# Shaping a Nanobody Interface on a Bacterial RES Domain

An isoleucine in a loop of the target, a bacterial RES domain-containing protein, stood out in this binding site: three side chains from two loops of the starting nanobody converged on it. All structures and binding outcomes described here were computed, and none was measured.

Target sequence: MAAGWRIVPEGRAGDAFIGEGAKMYGGRWNSPGFAVVYGSQHKSLAALEHLVHLNPRTGNRFKAFSFHFPDSLMNSIAPRDLPKDWRQEPPPPSTQRFGDAWVRQARSAVLAVPSIIIPEELNYVLNPAHADFQKITIAKSQDFVFDPRLLSGTKI

Starting nanobody: QWQLVESGGGLVQAGGSLRLSCTASGFTVRTYAMGWYRQTAGNEREWVAFIYNGGSTNYADSVEGRFTISRDNAKNTVYLQMNSLKPEDTAVYYCAAYVVDRRTGSLYTYWGQGTPVTVSS

Co-folded model of the target and the binder:
């Protein structure tokens, strides 16, 4: 049994596991038009993934979800199979095509991918359309507040 | 042809209860995430309750403890049990289904027609 974390703005808590945001804007591992859900192996990583994109002036309130799934639902990318430009900003077509193919081919309900922020740790891409998605348990959300010192922006 | 049909709305006194039903045709409610939204005049639809295809549920803070979403797969129906109703719960309630085409990965949202609920003081 594996666990993951997803942090969303409070206004997005109801549909946090639908994939509408990734469908609308794309992500590193999906093109626009593909509904996937991004999560992280650790709650701290999920928070870091938000921090790199936070606007300090938003003052948003957040909700955190833990989710749990059997290890058998997860595929991983072998390091040799990573596109060479996988860390490029903005996200490259190579990683987006990989994720799009993973969705179309229904390879698994969960794809474990390296984090560009902490490459030794995993992010998870969830496929809501996969037959095994129903085996993922989504816990009740909890309030999440970034420590104000993390929101200073210039004091690293 | 994919449809959602809501029923069970009406007029009720504060403190009362209603059960809304959302029956699907053309798809199986077990397969997709289903939700209830509500809307008052001049405002955006607001999320009320969700049930994911695995049975996980989530509720807006304003209704938690009072409302319960459930699914009956045999009847292909999702319910919203609304207890301890308040005048602030007065709205048109919409059922939604979030359908992902497994071949293309595309997400489609299907909405019911809405069922009005009025809670009198």
């Amino acid at each position: 049994m594996a666990a993951g974390w997803r942090i969303v703005p409070e206004g997005r808590a109801g549909d946090a596991f639908i994939g509408e945001g990734a469908k609308m804007y794309g992500g590193r591992w999906n093109s626009p038009g593909f509904a996937v859900v991004y999560g992280s192996q650790h709650k701290s990583l999920a928070a870091l993934e938000h921090l790199v994109h936070l606007n300090p002036r938003t003052g948003n309130r957040f909700k955190a979800f833990s989710f749990h799934f059997p290890d058998s639902l997860m595929n991983s990318i072998a390091p040799r199979d990573l596109p060479k430009d996988w860390r490029q900003e903005p996200p490259p077509p190579s990683t987006q095509r990989f994720g799009d193919a993973w969705v179309r081919q229904a390879r698994s309900a969960v794809l474990a991918v390296p984090s560009i922020i902490i490459p030794e740790e995993l992010n998870y891409v969830l496929n809501p359309a996969h037959a095994d998605f129903q085996k993922i348990t989504i816990a009740k959300s909890q309030d999440f507040v970034f420590d104000p010192r993390l929101l200073s922006g210039t004091k690293i | 042809q994919w449809q959602l049909v809501e029923s069970g709305g009406g007029l009720v006194q504060a403190g009362g209860s209603l059960r809304l039903s959302c029956t699907a045709s053309g798809f199986t409610v077990r397969t997709y995430a289903m939700g209830w939204y509500r809307q008052t005049a001049g405002n955006e639809r607001e999320w009320v309750a969700f049930i994911y295809n695995g049975g996980s549920t989530n509720y807006a803070d304003s209704v938690e403890g009072r409302f319960t979403i459930s699914r009956d797969n045999a009847k292909n129906t999702v319910y919203l049990q609304m207890n301890s109703l308040k005048p602030e719960d007065t709205a048109v309630y919409y059922c939604a289904a979030y359908v992902v085409d497994r071949r293309t990965g595309s997400l489609y949202t299907y909405w019911g027609q809405g069922t009005p609920v009025t809670v009198s003081s």

Residues are numbered sequentially along each chain, without an antibody numbering scheme. The isoleucine was target Ile18, met by Phe50 from the binder's CDR2 loop and by Tyr98 and Leu107 from CDR3. Each candidate was built on, and compared with, the best design so far, called the baseline.

## CDR2 and its neighboring loops

For the Phe50Leu variant, binding was expected to be stronger than the starting design's. The CDR2 phenylalanine had rested against target Gly14 and Ile18, whereas leucine only grazed them. Reduced contact does not itself explain a gain, although the smaller side chain may have relieved crowding. This candidate became the baseline.

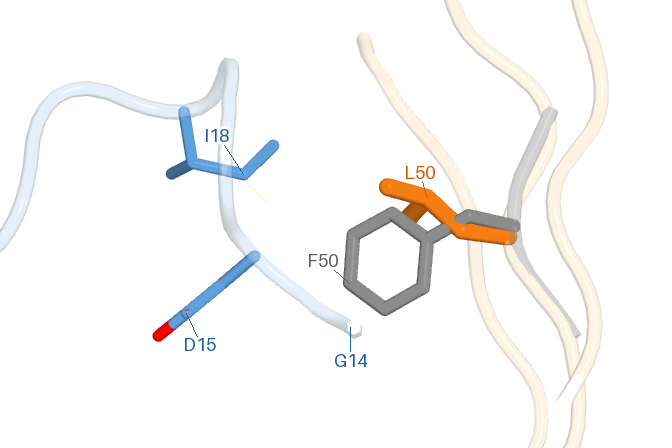
Phe50Leu beside target Gly14, Asp15 and Ile18, with the old side chain gray, the new one orange and target residues blue. Each close-up shows one of several predicted models, with close polar atoms joined by dashes; the description keeps to bonds found in a majority of the models.

The model indicated that Leu50Pro/Gly54Val/Arg102Phe greatly weakened the interface. The three original residues had lightly touched the target: Leu50 at Gly14 and Ile18, Gly54 at Gln134, and Arg102 at Ala129. No reliable bound arrangement emerged afterward. Adding proline and removing glycine both restrict the backbone and might have distorted CDR2, but no single mutation could be blamed.

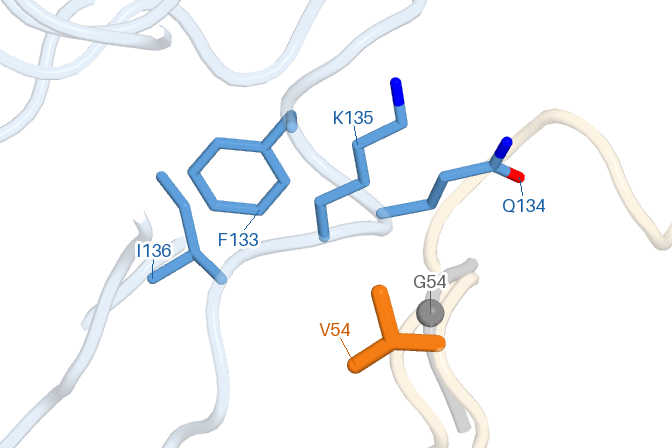
Gly54Val beside target Phe133, Gln134, Lys135 and Ile136.

Under Ser56Ile, predicted affinity fell sharply. In CDR2, Ser56 had lain against target Ile138 and hydrogen-bonded to its backbone, and the variant could not be placed with confidence. Isoleucine is bulkier and has no hydroxyl, so it probably suited this close approach to a polar backbone poorly.

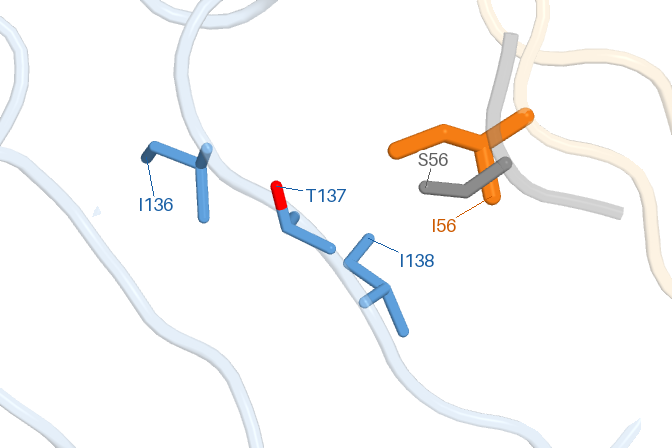
Ser56Ile beside target Ile136, Thr137 and Ile138.

For Ala33Ile/Thr104Leu, binding was expected to be far weaker than the baseline's. Ala33 in CDR1 had skimmed target Ile18, and Thr104 in CDR3 had skimmed target Gly33 and Phe34. The variant had no dependable pose, and such marginal contacts neither explained the loss nor identified its source.

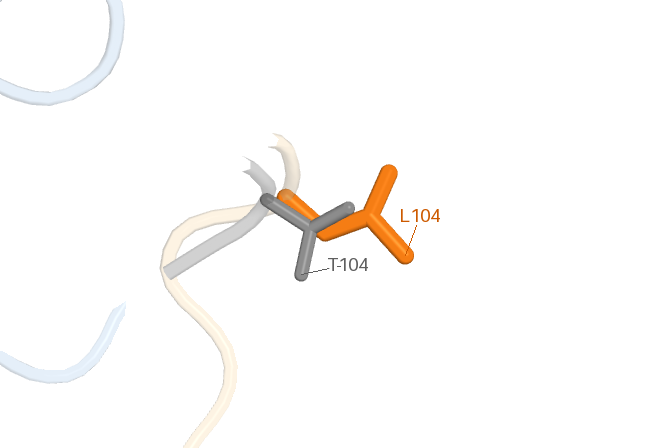
Thr104Leu, with no target residue near enough to draw.

According to the model, Ser56Phe/Arg102Gln severely weakened the interface, leaving its geometry uncertain. Binder Arg102 had only brushed target Ala129, while Ser56 had supplied the hydrogen bond to target Ile138. The resemblance to Ser56Ile pointed toward the loss of serine, although the glutamine could have contributed.

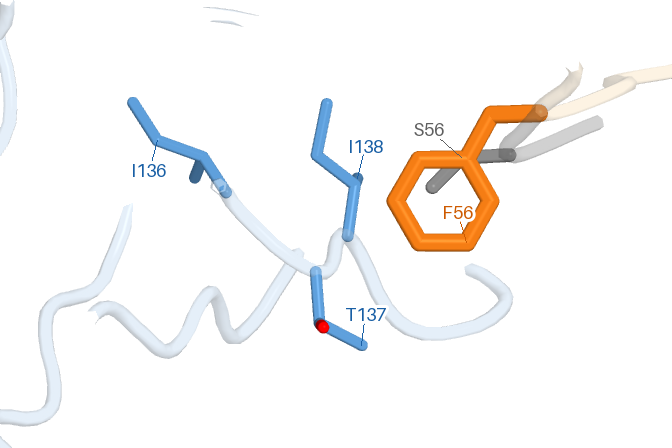
Ser56Phe beside target Ile136, Thr137 and Ile138.

## The end of CDR2 and the CDR3 loop

Under Asn58Gly/Gly105His, computed affinity dropped steeply. Binder Asn58 had leaned on target Phe65, and binder Gly105 had shared a backbone-to-backbone hydrogen bond with target Ala35. No trustworthy complex was obtained. One mutation removed a contacting side chain and the other added bulk where two backbones met, so either might have been responsible.

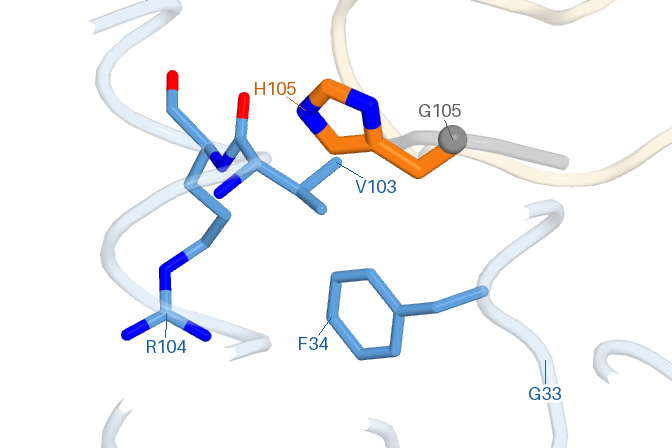
Gly105His beside target Gly33, Phe34, Val103 and Arg104.

For Asn58Ala, much weaker binding than the baseline's was expected, and the nanobody's position was unresolved. This candidate isolated position 58, at the end of CDR2. A methyl group apparently could not replace the reach or polarity of the asparagine amide beside target Phe65.

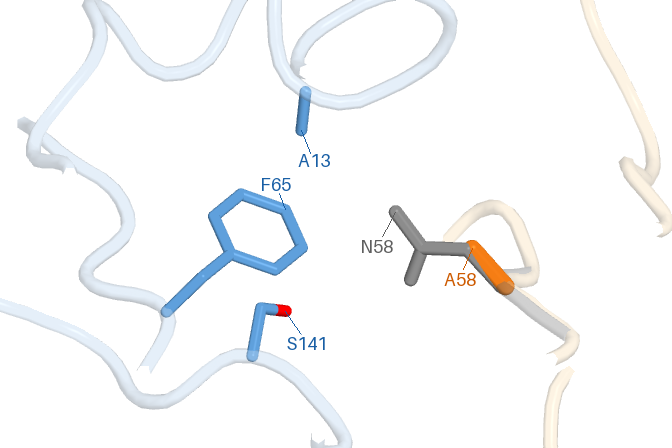
Asn58Ala laid onto the earlier design's pose, with target Ala13, Phe65 and Ser141.

Modelling suggested that Arg102Phe/Thr104Val/Leu107Arg weakened the interface greatly. Of these CDR3 residues, the first two had made only glancing contacts. Leu107 had packed against target Ile18, Glu20 and Lys23, with its backbone hydrogen-bonded to that lysine. Arginine would bring positive charge near both the isoleucine and the lysine, a plausible mismatch that three simultaneous mutations and an uncertain pose left unproven.

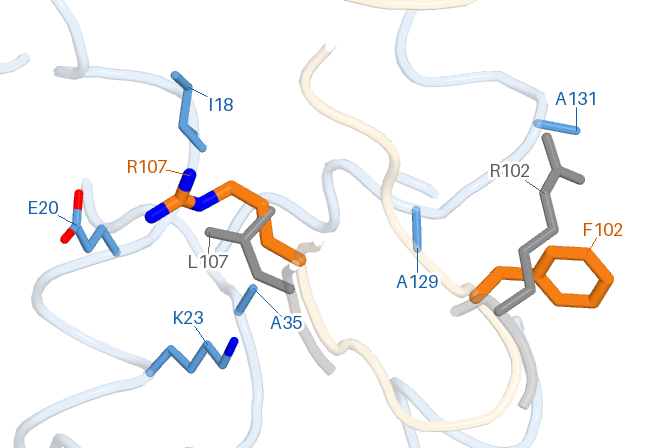
Leu107Arg and Arg102Phe with target Ile18, Glu20, Lys23, Ala35, Ala129 and Ala131.

## CDR2 along target residues 133 to 139

Under Asn53Pro, predicted affinity rose sharply. Binder Asn53 had contacted target Gln134, and proline kept that contact while adding Phe133 in the same helix. Its nonpolar ring suits an aromatic neighbor, and its restricted backbone may also have held CDR2 in a favorable shape. Pro53 joined Leu50 in the baseline.

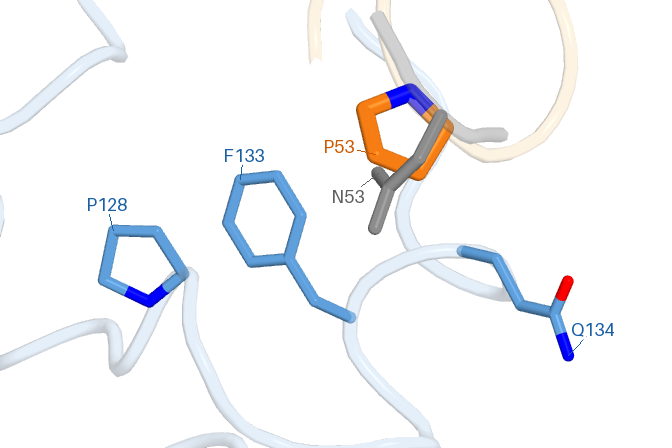
Asn53Pro beside target Pro128, Phe133 and Gln134.

For Ala33Ile/Gly54Ser, binding was expected to exceed the baseline's. Where alanine had scarcely reached target Ile18, binder Ile33 packed against both Ile18 and Phe133. Where glycine had grazed target Gln134, binder Ser54 hydrogen-bonded to the backbone of target Ile136 and rested on Thr137. Nearby, binder Asn58 exchanged a hydrogen bond to the backbone of target Ala13 for one to that of Ala139, and binder Tyr52 lost its bond to the backbone of target Phe17.

Both mutations were carried forward, and the credit could not be divided. The earlier loss with Ala33Ile/Thr104Leu might therefore have reflected Leu104, or the different surroundings of Ile33 before CDR2 changed.

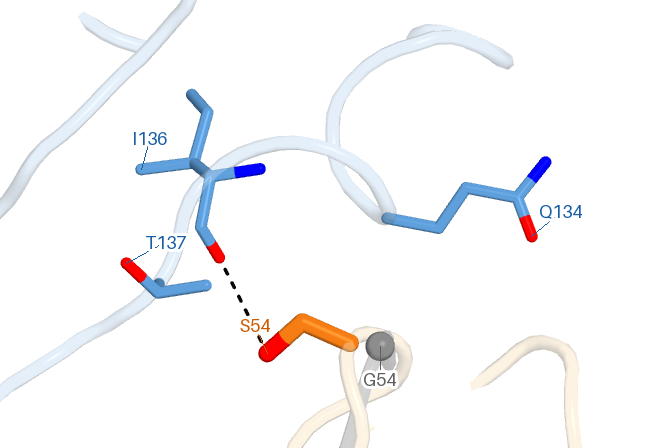
Gly54Ser beside target Gln134, Ile136 and Thr137.

In the model, Asn58Asp weakened the interface drastically and gave no credible pose. Asparagine had touched target Phe65 and bonded to the backbone of target Ala139. Aspartate has nearly the same shape, but it is charged and its side chain cannot donate a hydrogen bond. Together with the alanine result, this suggested that the amide itself mattered.

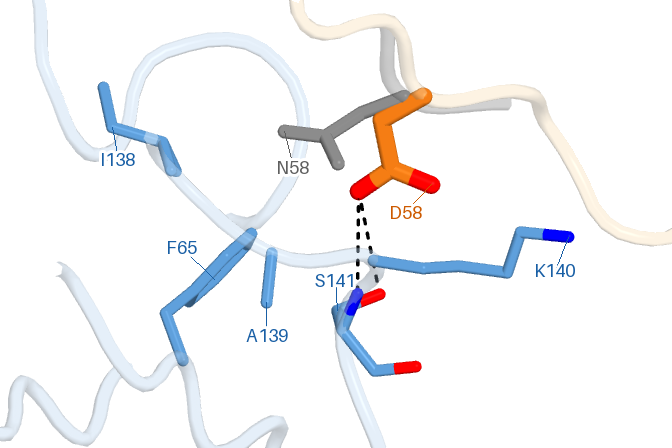
Asn58Asp beside target Phe65, Ile138, Ala139, Lys140 and Ser141.

## The hydrophobic patch and its rim

Under Ser54Glu/Tyr98Leu/Leu107Phe, modelled affinity moved far downward, and no bound position could be assigned reliably. Binder Ser54 had engaged target Ile136 and Thr137, while binder Tyr98 and Leu107 had both covered target Ile18. A long, charged replacement for serine or altered packing around the isoleucine could each have caused the loss.

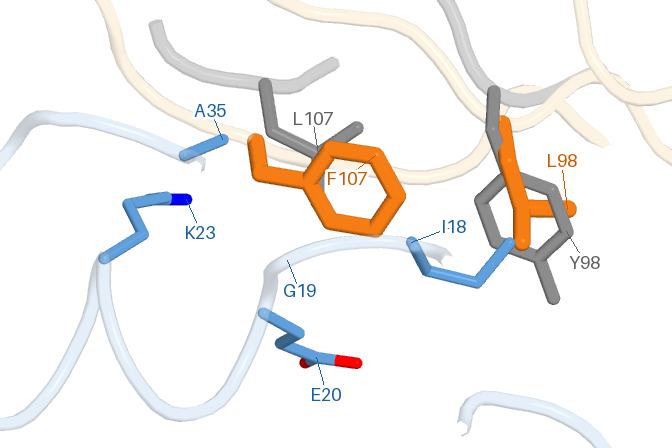
Leu107Phe and Tyr98Leu laid onto the earlier design's pose, with target Ile18, Gly19, Glu20, Lys23 and Ala35.

For Ser106Thr, binding was expected to be roughly on par with the baseline's. Both side chains at this CDR3 position merely brushed target Gly33, so the added methyl group seemed to find little to engage. Elsewhere, binder Glu64 stopped packing against target Lys140. The baseline kept its serine.

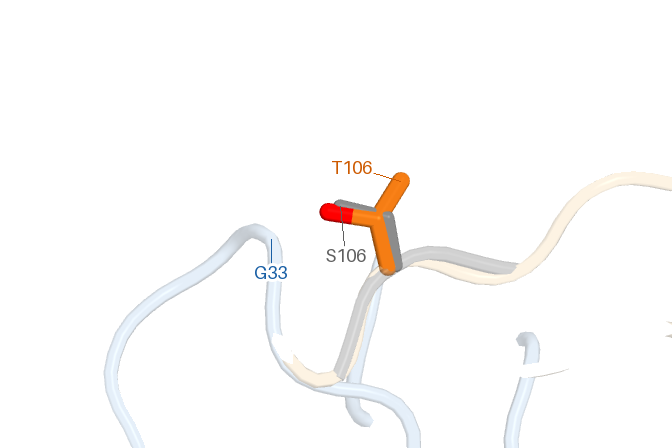
Ser106Thr beside target Gly33.

The model predicted that Arg30Ser/Leu50Phe/Ser106Tyr greatly weakened the interface, with no well-defined complex remaining. Arg30 in CDR1 had hydrogen-bonded to target Gln134, Leu50 had by now settled against target Gly14, and Ser106 had grazed target Gly33. Restoring phenylalanine reversed an earlier gain and probably contributed, but the other mutations could not be excluded.

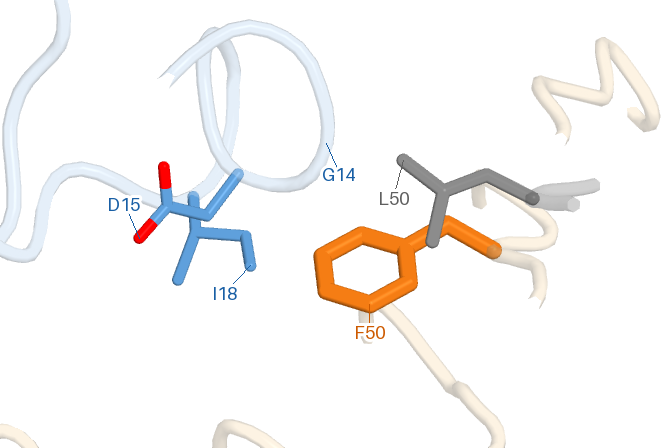
Leu50Phe beside target Gly14, Asp15 and Ile18.

Under Arg30Tyr/Asp101Arg/Thr104Val, predicted affinity moved upward. Binder Tyr30 gave up the arginine's hydrogen bond to target Gln134 and found no steady partner. Position 101 still only skimmed target Ala129, and the light contacts of position 104 shifted from target Gly33 and Phe34 to Phe34 and Val103.

The substantial new contacts came from an unchanged residue, binder Arg103, which bonded to the backbone of target Arg104 and packed against target Arg104 and Ala106. The flanking mutations may have repositioned CDR3, although none was tested alone. All three mutations entered the baseline.

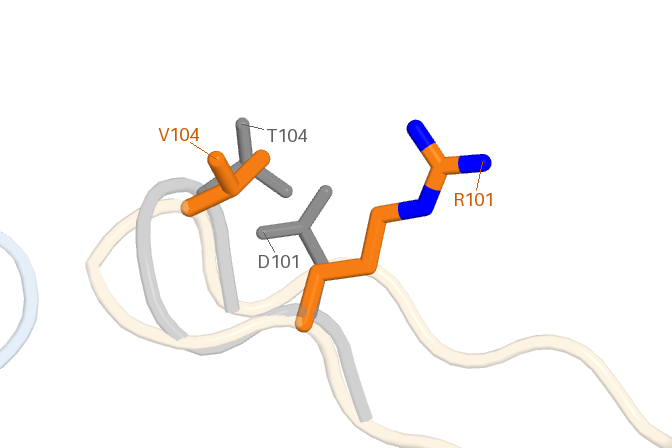
Thr104Val and Asp101Arg, with no target residue near enough to draw.

For Tyr52Lys, binding was expected to fall far below the baseline's. The CDR2 tyrosine had lain against target Phe17 and Ile138, and the variant yielded no convincing pose. A flexible, charged lysine was probably a poor substitute for a broad ring against these hydrophobic residues, and Tyr52 was retained.

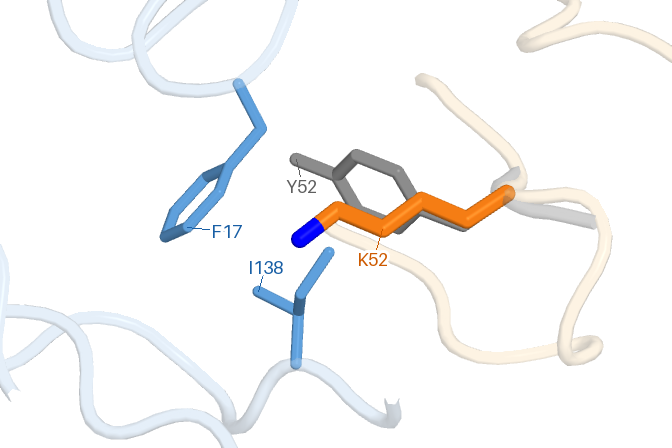
Tyr52Lys laid onto the earlier design's pose, with target Phe17 and Ile138.

## The whole interface

The best design was Arg30Tyr/Ala33Ile/Phe50Leu/Asn53Pro/Gly54Ser/Asp101Arg/Thr104Val. It had a confidently modelled interface and was predicted to bind far more strongly than the starting nanobody.

Final sequence: QWQLVESGGGLVQAGGSLRLSCTASGFTVYTYIMGWYRQTAGNEREWVALIYPSGSTNYADSVEGRFTISRDNAKNTVYLQMNSLKPEDTAVYYCAAYVVRRRVGSLYTYWGQGTPVTVSS

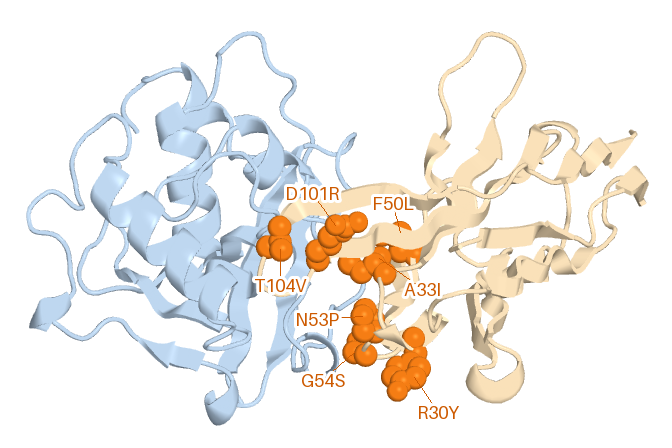
The final complex, with the target pale blue, the binder pale orange and side chains that differ from the start as orange spheres.

The predictions favored a binder that covered target Phe17, Ile18, Phe133 and Ile138 with nonpolar or aromatic side chains, here Ile33, Tyr52, Pro53, Tyr98 and Leu107. Single mutations supported proline at 53, tyrosine at 52 and leucine over phenylalanine at 50, while evidence for the other positions came from contacts and combined mutations.

Along the target backbone from Ile136 to Ala139, the predictions favored small, neutral hydrogen-bonding residues: binder Ser54, Ser56 and Asn58. In CDR3, Arg103 and Gly105 made further bonds to target backbone. The framework, which was never varied, added Trp47 against target Ala13 and Gly14, and salt bridges from Asp61 and Glu64 to target Lys63 and Lys140.

The clearest changes to avoid, by these predictions, were hydrophobic bulk at binder position 56, a shortened or acidic side chain at 58, and lysine in place of the ring at 52.